The target is a nuclear transport factor 2 family protein from Cytophagales, possibly a single domain of the full protein.

Target sequence: MKTLLLSLVLIGSALTNSVAQSDEAAIKNSIEAEKIASDAADYKTYKSYWANVPYASFLIFGEQVYGDSLWQLMDKVWATRKPAKVNTIRTHWNIRMKGEAAYVTFSQRAENQETKVILESAEARYLEKIAGQWKIVSVVAMFKPSR

The starting design is a 94-residue minibinder: MEMGPKQLSIRRFFVAEELGMDSEQLLELADLLQEILELIRSGDGEDSFEKAKELIEEIAEAIEPFKDSAEDEYDEFIDVLEELKEIVEEKEKE

Modelled complex:
């Protein structure tokens, strides 16, 4: 009895730690997979990483679209989007999880492998865990001047 | 389905990315588009709309070098600029 009880406590602790690591990895994987789908012009997969909520938003260059306006825009963008081979590196991850919400910031460098054009940016993202999956709710993108 | 000026402005950034603009070119494009949006919002007489149309033409000239290397993306970008020009012209008539 005592030995069995002790084993259950140790297993429980390991599972709790594994879940916490899995959540951070799952958040990073959602952000990476959304970009891979975007680069592949795979709208169905790209959209599957977003939360289908009326407050989902995209902010760039001081402008914002959200809700129906966001999806009207994305439908237009994706109708003509073409695949690209892009090498993307993210650094300086800062992840704050609280329950089923996460605030994430990072630096990003994306190099088109065909044209060699480099896009450098910083992003802030808000994610929610919905039906066991970390979904993107909001993106703020800030491009950096070239050097 | 008609897009508002803000949606068209953001759409142009996505098309400019596909066209192959770098970060500095995207920032310059953002400055021009913001000025066009301010001119449309102000609606301050014929001078504002004429300036907005001039800035649209400036953008069209700036993307001309991409025409041969990215023809489909160039054509799409031109289509988006024509939609913006139509919005400016509609506002001018109001």
């Amino acid at each position: 009895m005592k030995t069995l009880l002790l084993s259950l406590v140790l297993i429980g602790s390991a599972l709790t730690n594994s879940v916490a690591q899995s959540d951070e990895a799952a958040i990073k994987n959602s952000i990476e997979a959304e970009k891979i789908a975007s680069d592949a012009a795979d709208y169905k997969t790209y959209k599957s990483y977003w939360a289908n909520v009326p407050y989902a938003s995209f902010l760039i260059f001081g402008e914002q679209v959200y809700g129906d306006s966001l999806w009207q825009l994305m439908d237009k963008v994706w109708a003509t989007r073409k695949p690209a081979k892009v090498n993307t590196i993210r650094t300086h991850w800062n992840i704050r999880m609280k329950g089923e919400a996460a605030y994430v910031t990072f630096s990003q460098r994306a190099e088109n492998q065909e044209t060699k054009v480099i896009l450098e940016s910083a992003e802030a993202r808000y994610l929610e865990k919905i039906a066991g999956q970390w979904k993107i709710v909001s993106v703020v993108a800030m491009f950096k001047p070239s050097r | 389905m008609e897009m508002g000026p803000k949606q068209l402005s953001i759409r142009r950034f996505f098309v400019a990315e596909e066209l192959g603009m770098d970060s500095e070119q995207l920032l310059e494009l953002a400055d021009l588009l913001q000025e066009i949006l301010e001119l449309i919002r102000s609606g301050d007489g014929e001078d504002s709309f004429e300036k907005a149309k001039e800035l649209i033409e400036e953008i069209a000239e700036a993307i001309e070098p991409f025409k041969d290397s990215a023809e489909d993306e160039y054509d799409e970008f031109i289509d988006v600029l024509e939609e913006l020009k139509e919005i400016v012209e509609e506002k001018e008539k109001e």

The site on the target combines a helix spanning S69 to T80, strands carrying F58, I60, E63, V65, L119 and F143, and loops carrying F61, R81, K82 and K144 to S146. The binder meets it mainly through helices 1 and 2, with helix 4 reaching target T80 and K82. Every structure and outcome described here is computed, and none has been measured. Each candidate is built from, and compared with, the best design so far, called the incumbent. All changes are made in the binder.

The first candidate, D22P with L27Y, ranks lower than the starting design, which remains the incumbent. Binder D22 lies in a loop at the fringe of the site, while L27, in helix 2, rests against target K144 and P145. The candidate yields no reliable bound structure, so a stiffened loop and a bulkier side chain are only possible causes.

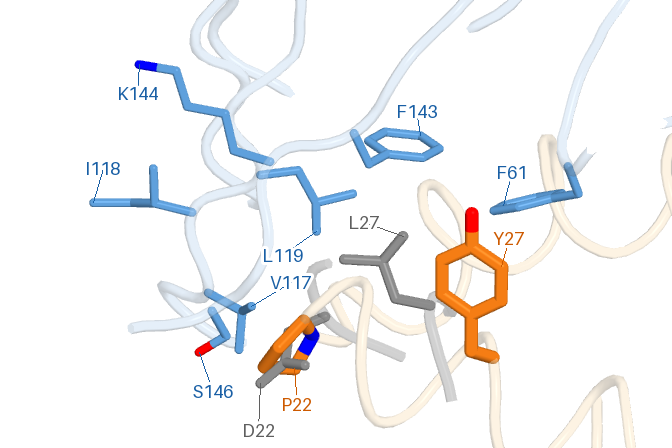
D22P and L27Y are shown near target L119, F143 and K144, with old side chains in gray, new ones in orange and target residues in blue. Here and below, any dashes link polar atoms that lie close in one sampled model; the discussion ignores those that don't recur across predictions.

F13H with S23Q is favored by the calculation and becomes the incumbent. In helix 1, binder F13 touched only target F61, whereas H13 also reaches I60 and F143. In helix 2, Q23 preserves the hydrogen bonds that serine made to the backbone of target E120 and K144. Binder R12 gains contact with target F61, while binder E17 loses its salt bridge to target R81. The histidine's wider contact may help, but neither change is tested alone.

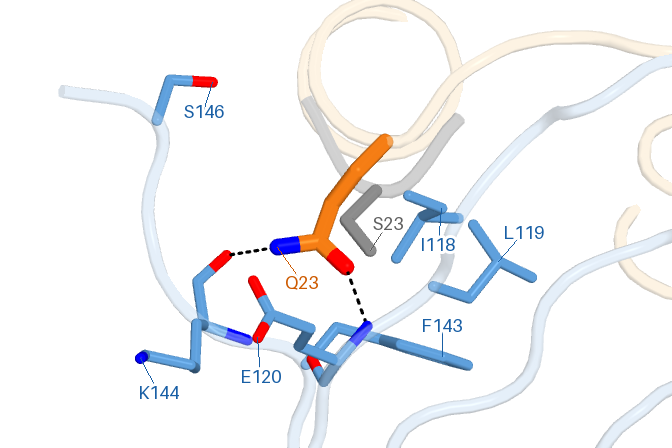
S23Q is shown with target L119, E120 and K144.

L26W with A30G is predicted to be severely damaging and is discarded. In the incumbent, these helix 2 residues lie against target L119 and F61, respectively. No dependable binding arrangement emerges for the candidate. Tryptophan may be too large for its space, and glycine both removes a contacting methyl group and tends to destabilize helices.

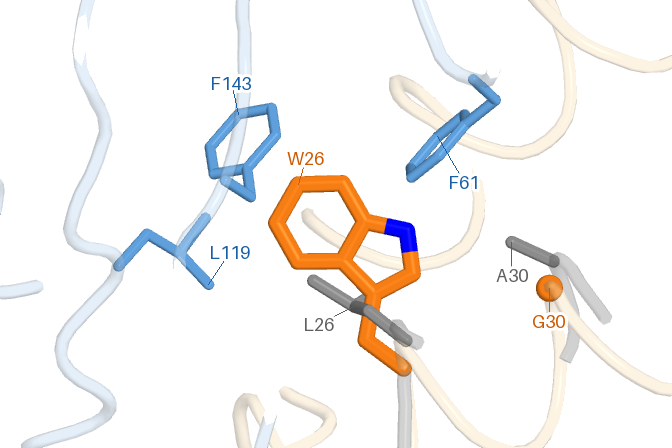
L26W and A30G are shown with target F61, L119 and F143.

With K6S and R12V, both in helix 1, the design ranks far higher, and it replaces the incumbent. Binder K6 only grazed target E63 and Q64, whereas the short hydroxyl side chain of S6 hydrogen-bonds to E63. V12 gives up the arginine's contact with target F61. Elsewhere, the backbone of binder M1 gains a hydrogen bond to target Q72, and binder Q7 and Q23 gain packing on target V65 and L119, respectively. The benefit could come from either change.

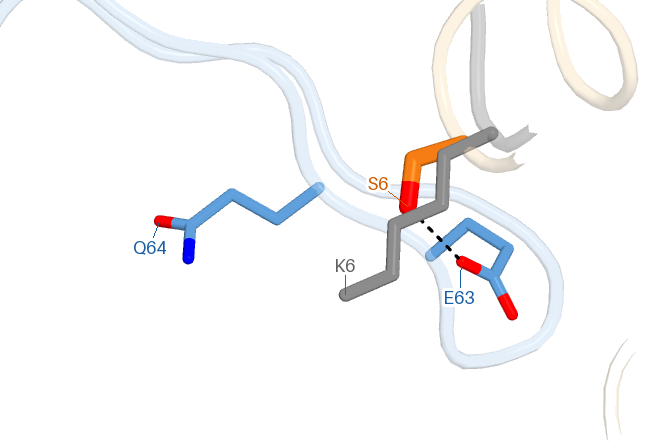
K6S is shown with target E63 and Q64.

E17I with M21L is predicted to be tolerated, with no gain, and is not kept. Binder I17, in helix 1, lies against target L119 as the glutamate did, and loop position 21 stays marginal. A new hydrogen bond between binder Q34 and target E63 brings no evident benefit.

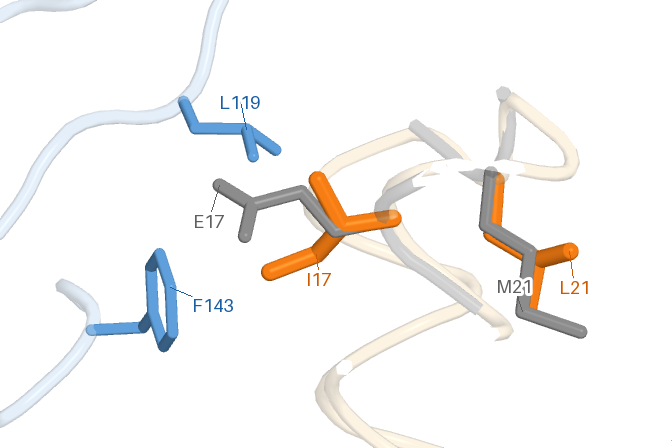
E17I and M21L are shown with target L119 and F143.

The predicted effect of L27R with R41Y is negative, and the incumbent stands. Binder L27 packed against target P145 and S146, but arginine only brushes P145. Further along helix 2, Y41 cannot replace the salt bridge from R41 to target E63 and makes no stable contact. Either loss could explain the decline.

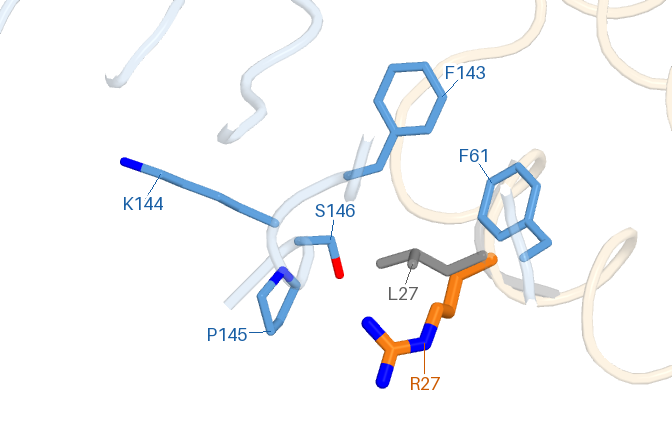
L27R is shown with target F143, P145 and S146.

E17I paired with E76Q ranks level with the incumbent and is set aside. Binder I17 now reaches target F143 as well as L119, and Q76, in helix 4, adds a hydrogen bond to target T80 while still packing against it. These added contacts do not translate into a predicted advantage.

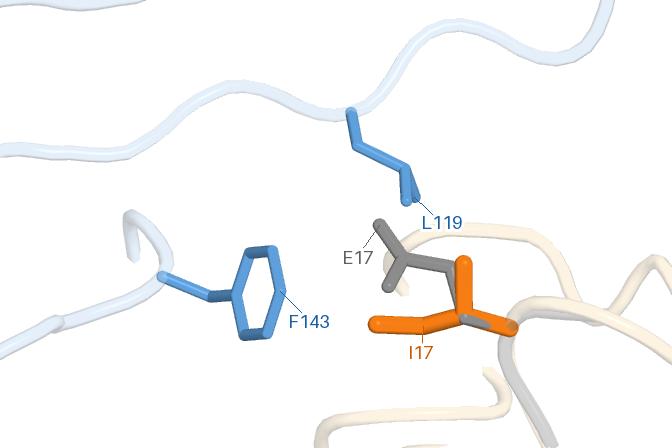
E17I is shown with target L119 and F143.

For R11K with K93E, the predicted effect is neutral, so neither is retained. Binder K11, in helix 1, keeps the arginine's contact with target L73 and trades K76 for V77, suggesting that either long side chain can lie along the target helix. Binder position 93 has no lasting target contact with either charge.

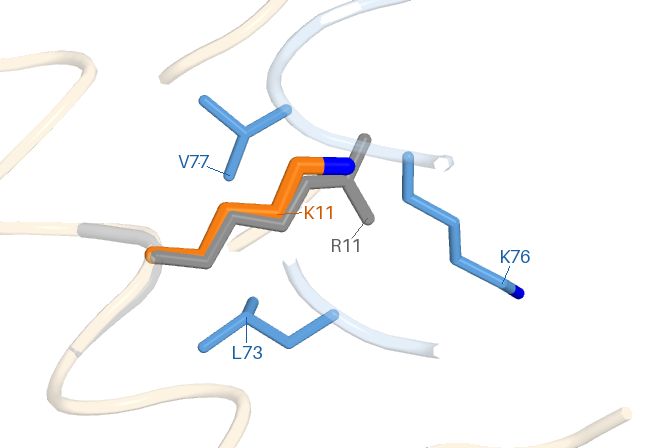
R11K is shown with target L73, K76 and V77.

M3L with S6K leaves the ranking about the same and is not adopted. In the binder's opening loop, L3 covers target L73 and K76 as methionine did and also touches Q72. Restoring binder K6 removes the hydrogen bond to target E63. That bond therefore appears dispensable, and the earlier gain may owe more to R12V, unless M3L is compensating here.

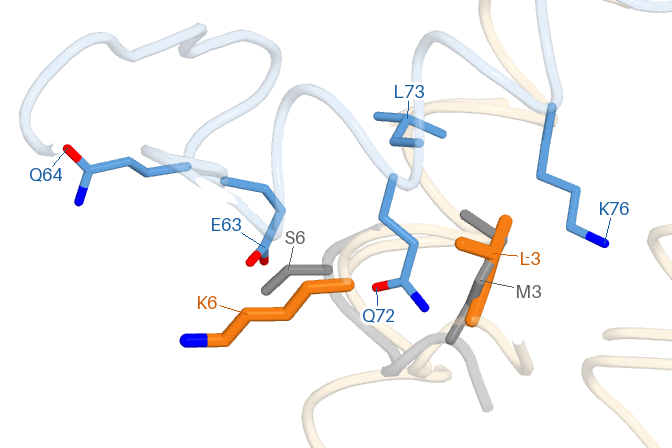
M3L and S6K are shown with target E63, Q72, L73 and K76.

I10L with Q23L is strongly disfavored by the calculation and is dropped. Binder I10, in helix 1, nestles among target F58, I60, E63, Q64, V65 and L73, while binder Q23 bonds to the backbone of target E120 and K144. The candidate cannot be placed on the target with confidence. Leucine branches differently from isoleucine and cannot form glutamine's side-chain hydrogen bonds, so either change may be responsible.

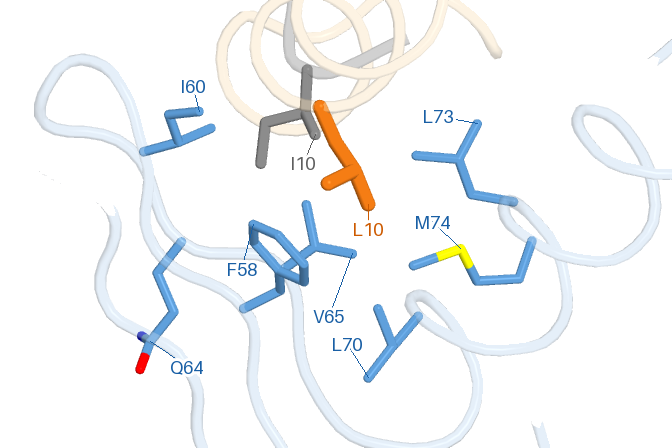
I10L is shown with target F58, I60, V65 and L73.

Q7N with Q23W ranks far lower, leaving the incumbent in place. Binder Q7, in helix 1, hydrogen-bonds to target S69 and Q72, and the shorter asparagine may not reach them. Tryptophan at binder position 23 is much bulkier than glutamine and may disrupt the bonds to the target backbone. These remain inferences, since the modelled complex is too uncertain to interpret.

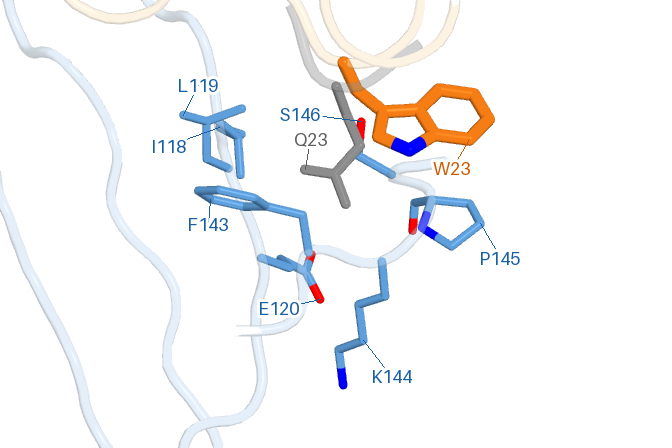
Q23W is shown with target E120, F143 and K144.

A candidate carrying Q7H and S9M is predicted to bind much more weakly and is not carried forward. Binder H7 still packs on target V65 and S69 but loses the hydrogen bonds to S69 and Q72. Nearby, M9 reaches target F61 and E63, where serine was barely involved, and binder I10 loses contact with target I60. The lost hydrogen bonds are a plausible cause, although the larger methionine may also disturb the fit.

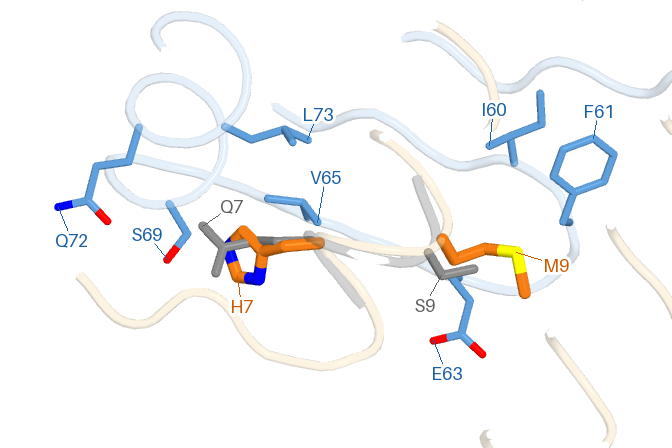
Q7H and S9M are shown with target F61, E63, S69 and Q72.

I10F with R11F has a large negative predicted effect, and the incumbent is retained. Binder F10 keeps target F58 and L73 but leaves the strand residues I60, E63, Q64 and V65 for L70, M74 and V77 on the helix. Binder F11 touches only target V77, abandoning L73 and K76, and binder M1 and Q7 lose their hydrogen bonds to target Q72. The two rings appear to shift how helix 1 sits in the site.

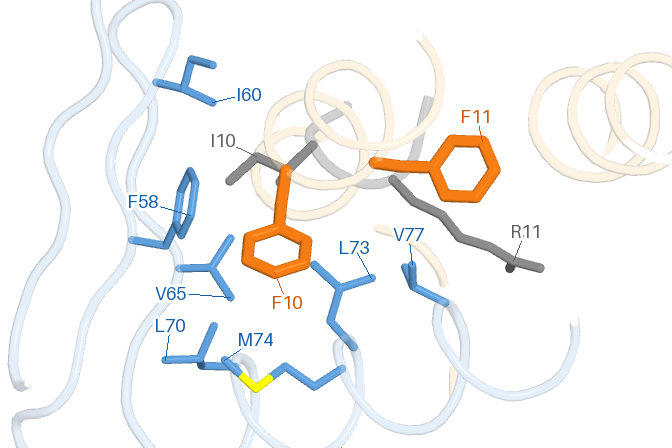
I10F and R11F are shown with target F58, L73, M74 and V77.

The calculation is indifferent to E2Y with L27F, and the pair is not kept. Binder position 2 remains peripheral. F27 retains target P145 and exchanges S146 for F61, F143 and K144, while binder M1 loses its hydrogen bond to target Q72. An aromatic ring evidently can fit at position 27, so bulk alone is an unlikely explanation for the first candidate's result.

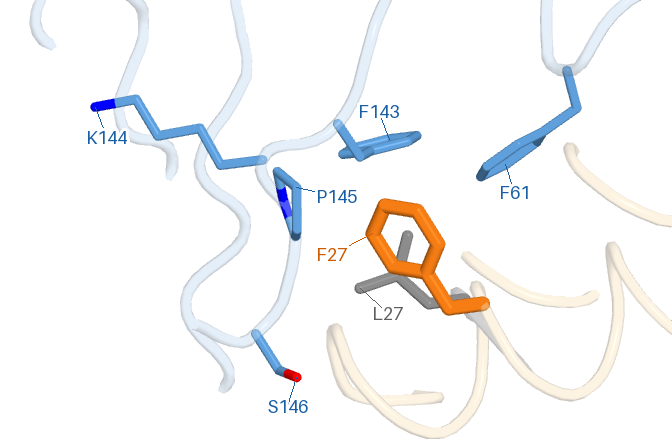
L27F is shown with target F61, F143, K144 and P145.

G20A with Q23A ranks lower and is discarded. Binder A20, in a loop, picks up a contact with target T115. A23 touches only target S146, losing both the packing on L119 and E120 and the bonds to the backbone of E120 and K144. This fits a need for a polar side chain at position 23, although replacing a flexible loop glycine may also carry a cost.

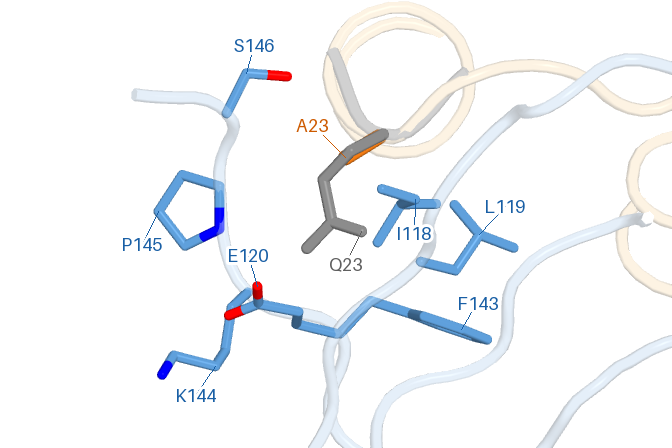
Q23A is shown with target E120, K144 and S146.

E18Q with E24I is predicted to bind about as tightly as the incumbent, which stays. In helix 1, binder Q18 replaces the salt bridge to target R81 with packing on R81 and a hydrogen bond to the backbone of K82, apparently an even trade. Binder position 24, in helix 2, only skims target S146 with either side chain.

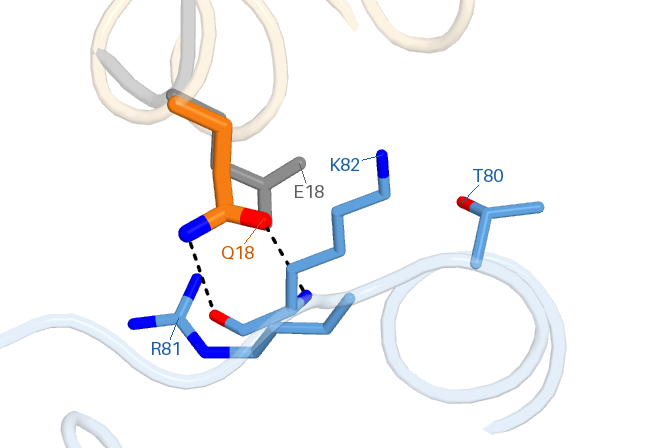
E18Q is shown with target T80, R81 and K82.

The best design overall carries K6S, R12V, F13H and S23Q. It ranks far above the starting design, and its interface is predicted with confidence.

Final sequence: MEMGPSQLSIRVHFVAEELGMDQEQLLELADLLQEILELIRSGDGEDSFEKAKELIEEIAEAIEPFKDSAEDEYDEFIDVLEELKEIVEEKEKE

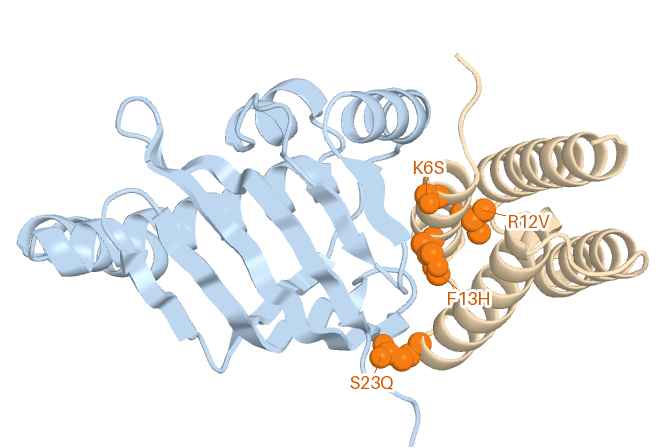
The final complex is shown with the target in pale blue, the binder in pale orange and the side chains that differ from the start as orange spheres.

For this target, the predictions favor a closely fitted hydrophobic center flanked by hydrogen-bonding side chains, although paired changes leave each position's share uncertain. At the center, isoleucine is preferred at binder position 10, between the target's strands and helix. Beside it, binder F14, which is never varied, covers target F58, M74 and V77. On the flanks, the favored designs keep glutamine at binder position 7 for target S69 and Q72, and glutamine or serine at position 23 for the backbone of target E120 and K144.

The predictions also favor binder H13 and A30 against target F61, V12 alongside them, L26 against target L119 and F143, leucine or phenylalanine at position 27 against target P145, and R41 opposite target E63. Binder positions 3, 6, 11, 17, 18 and 76 accept the alternatives of suitable size or chemistry found in the neutral candidates, but extra contacts there bring no clear predicted gain. The changes to avoid, on this evidence, are those that reshape position 10, weaken hydrogen bonding at 7 or 23, crowd or hollow out helix 2 at 26 and 30, or give up the packing at 27 together with the salt bridge at 41.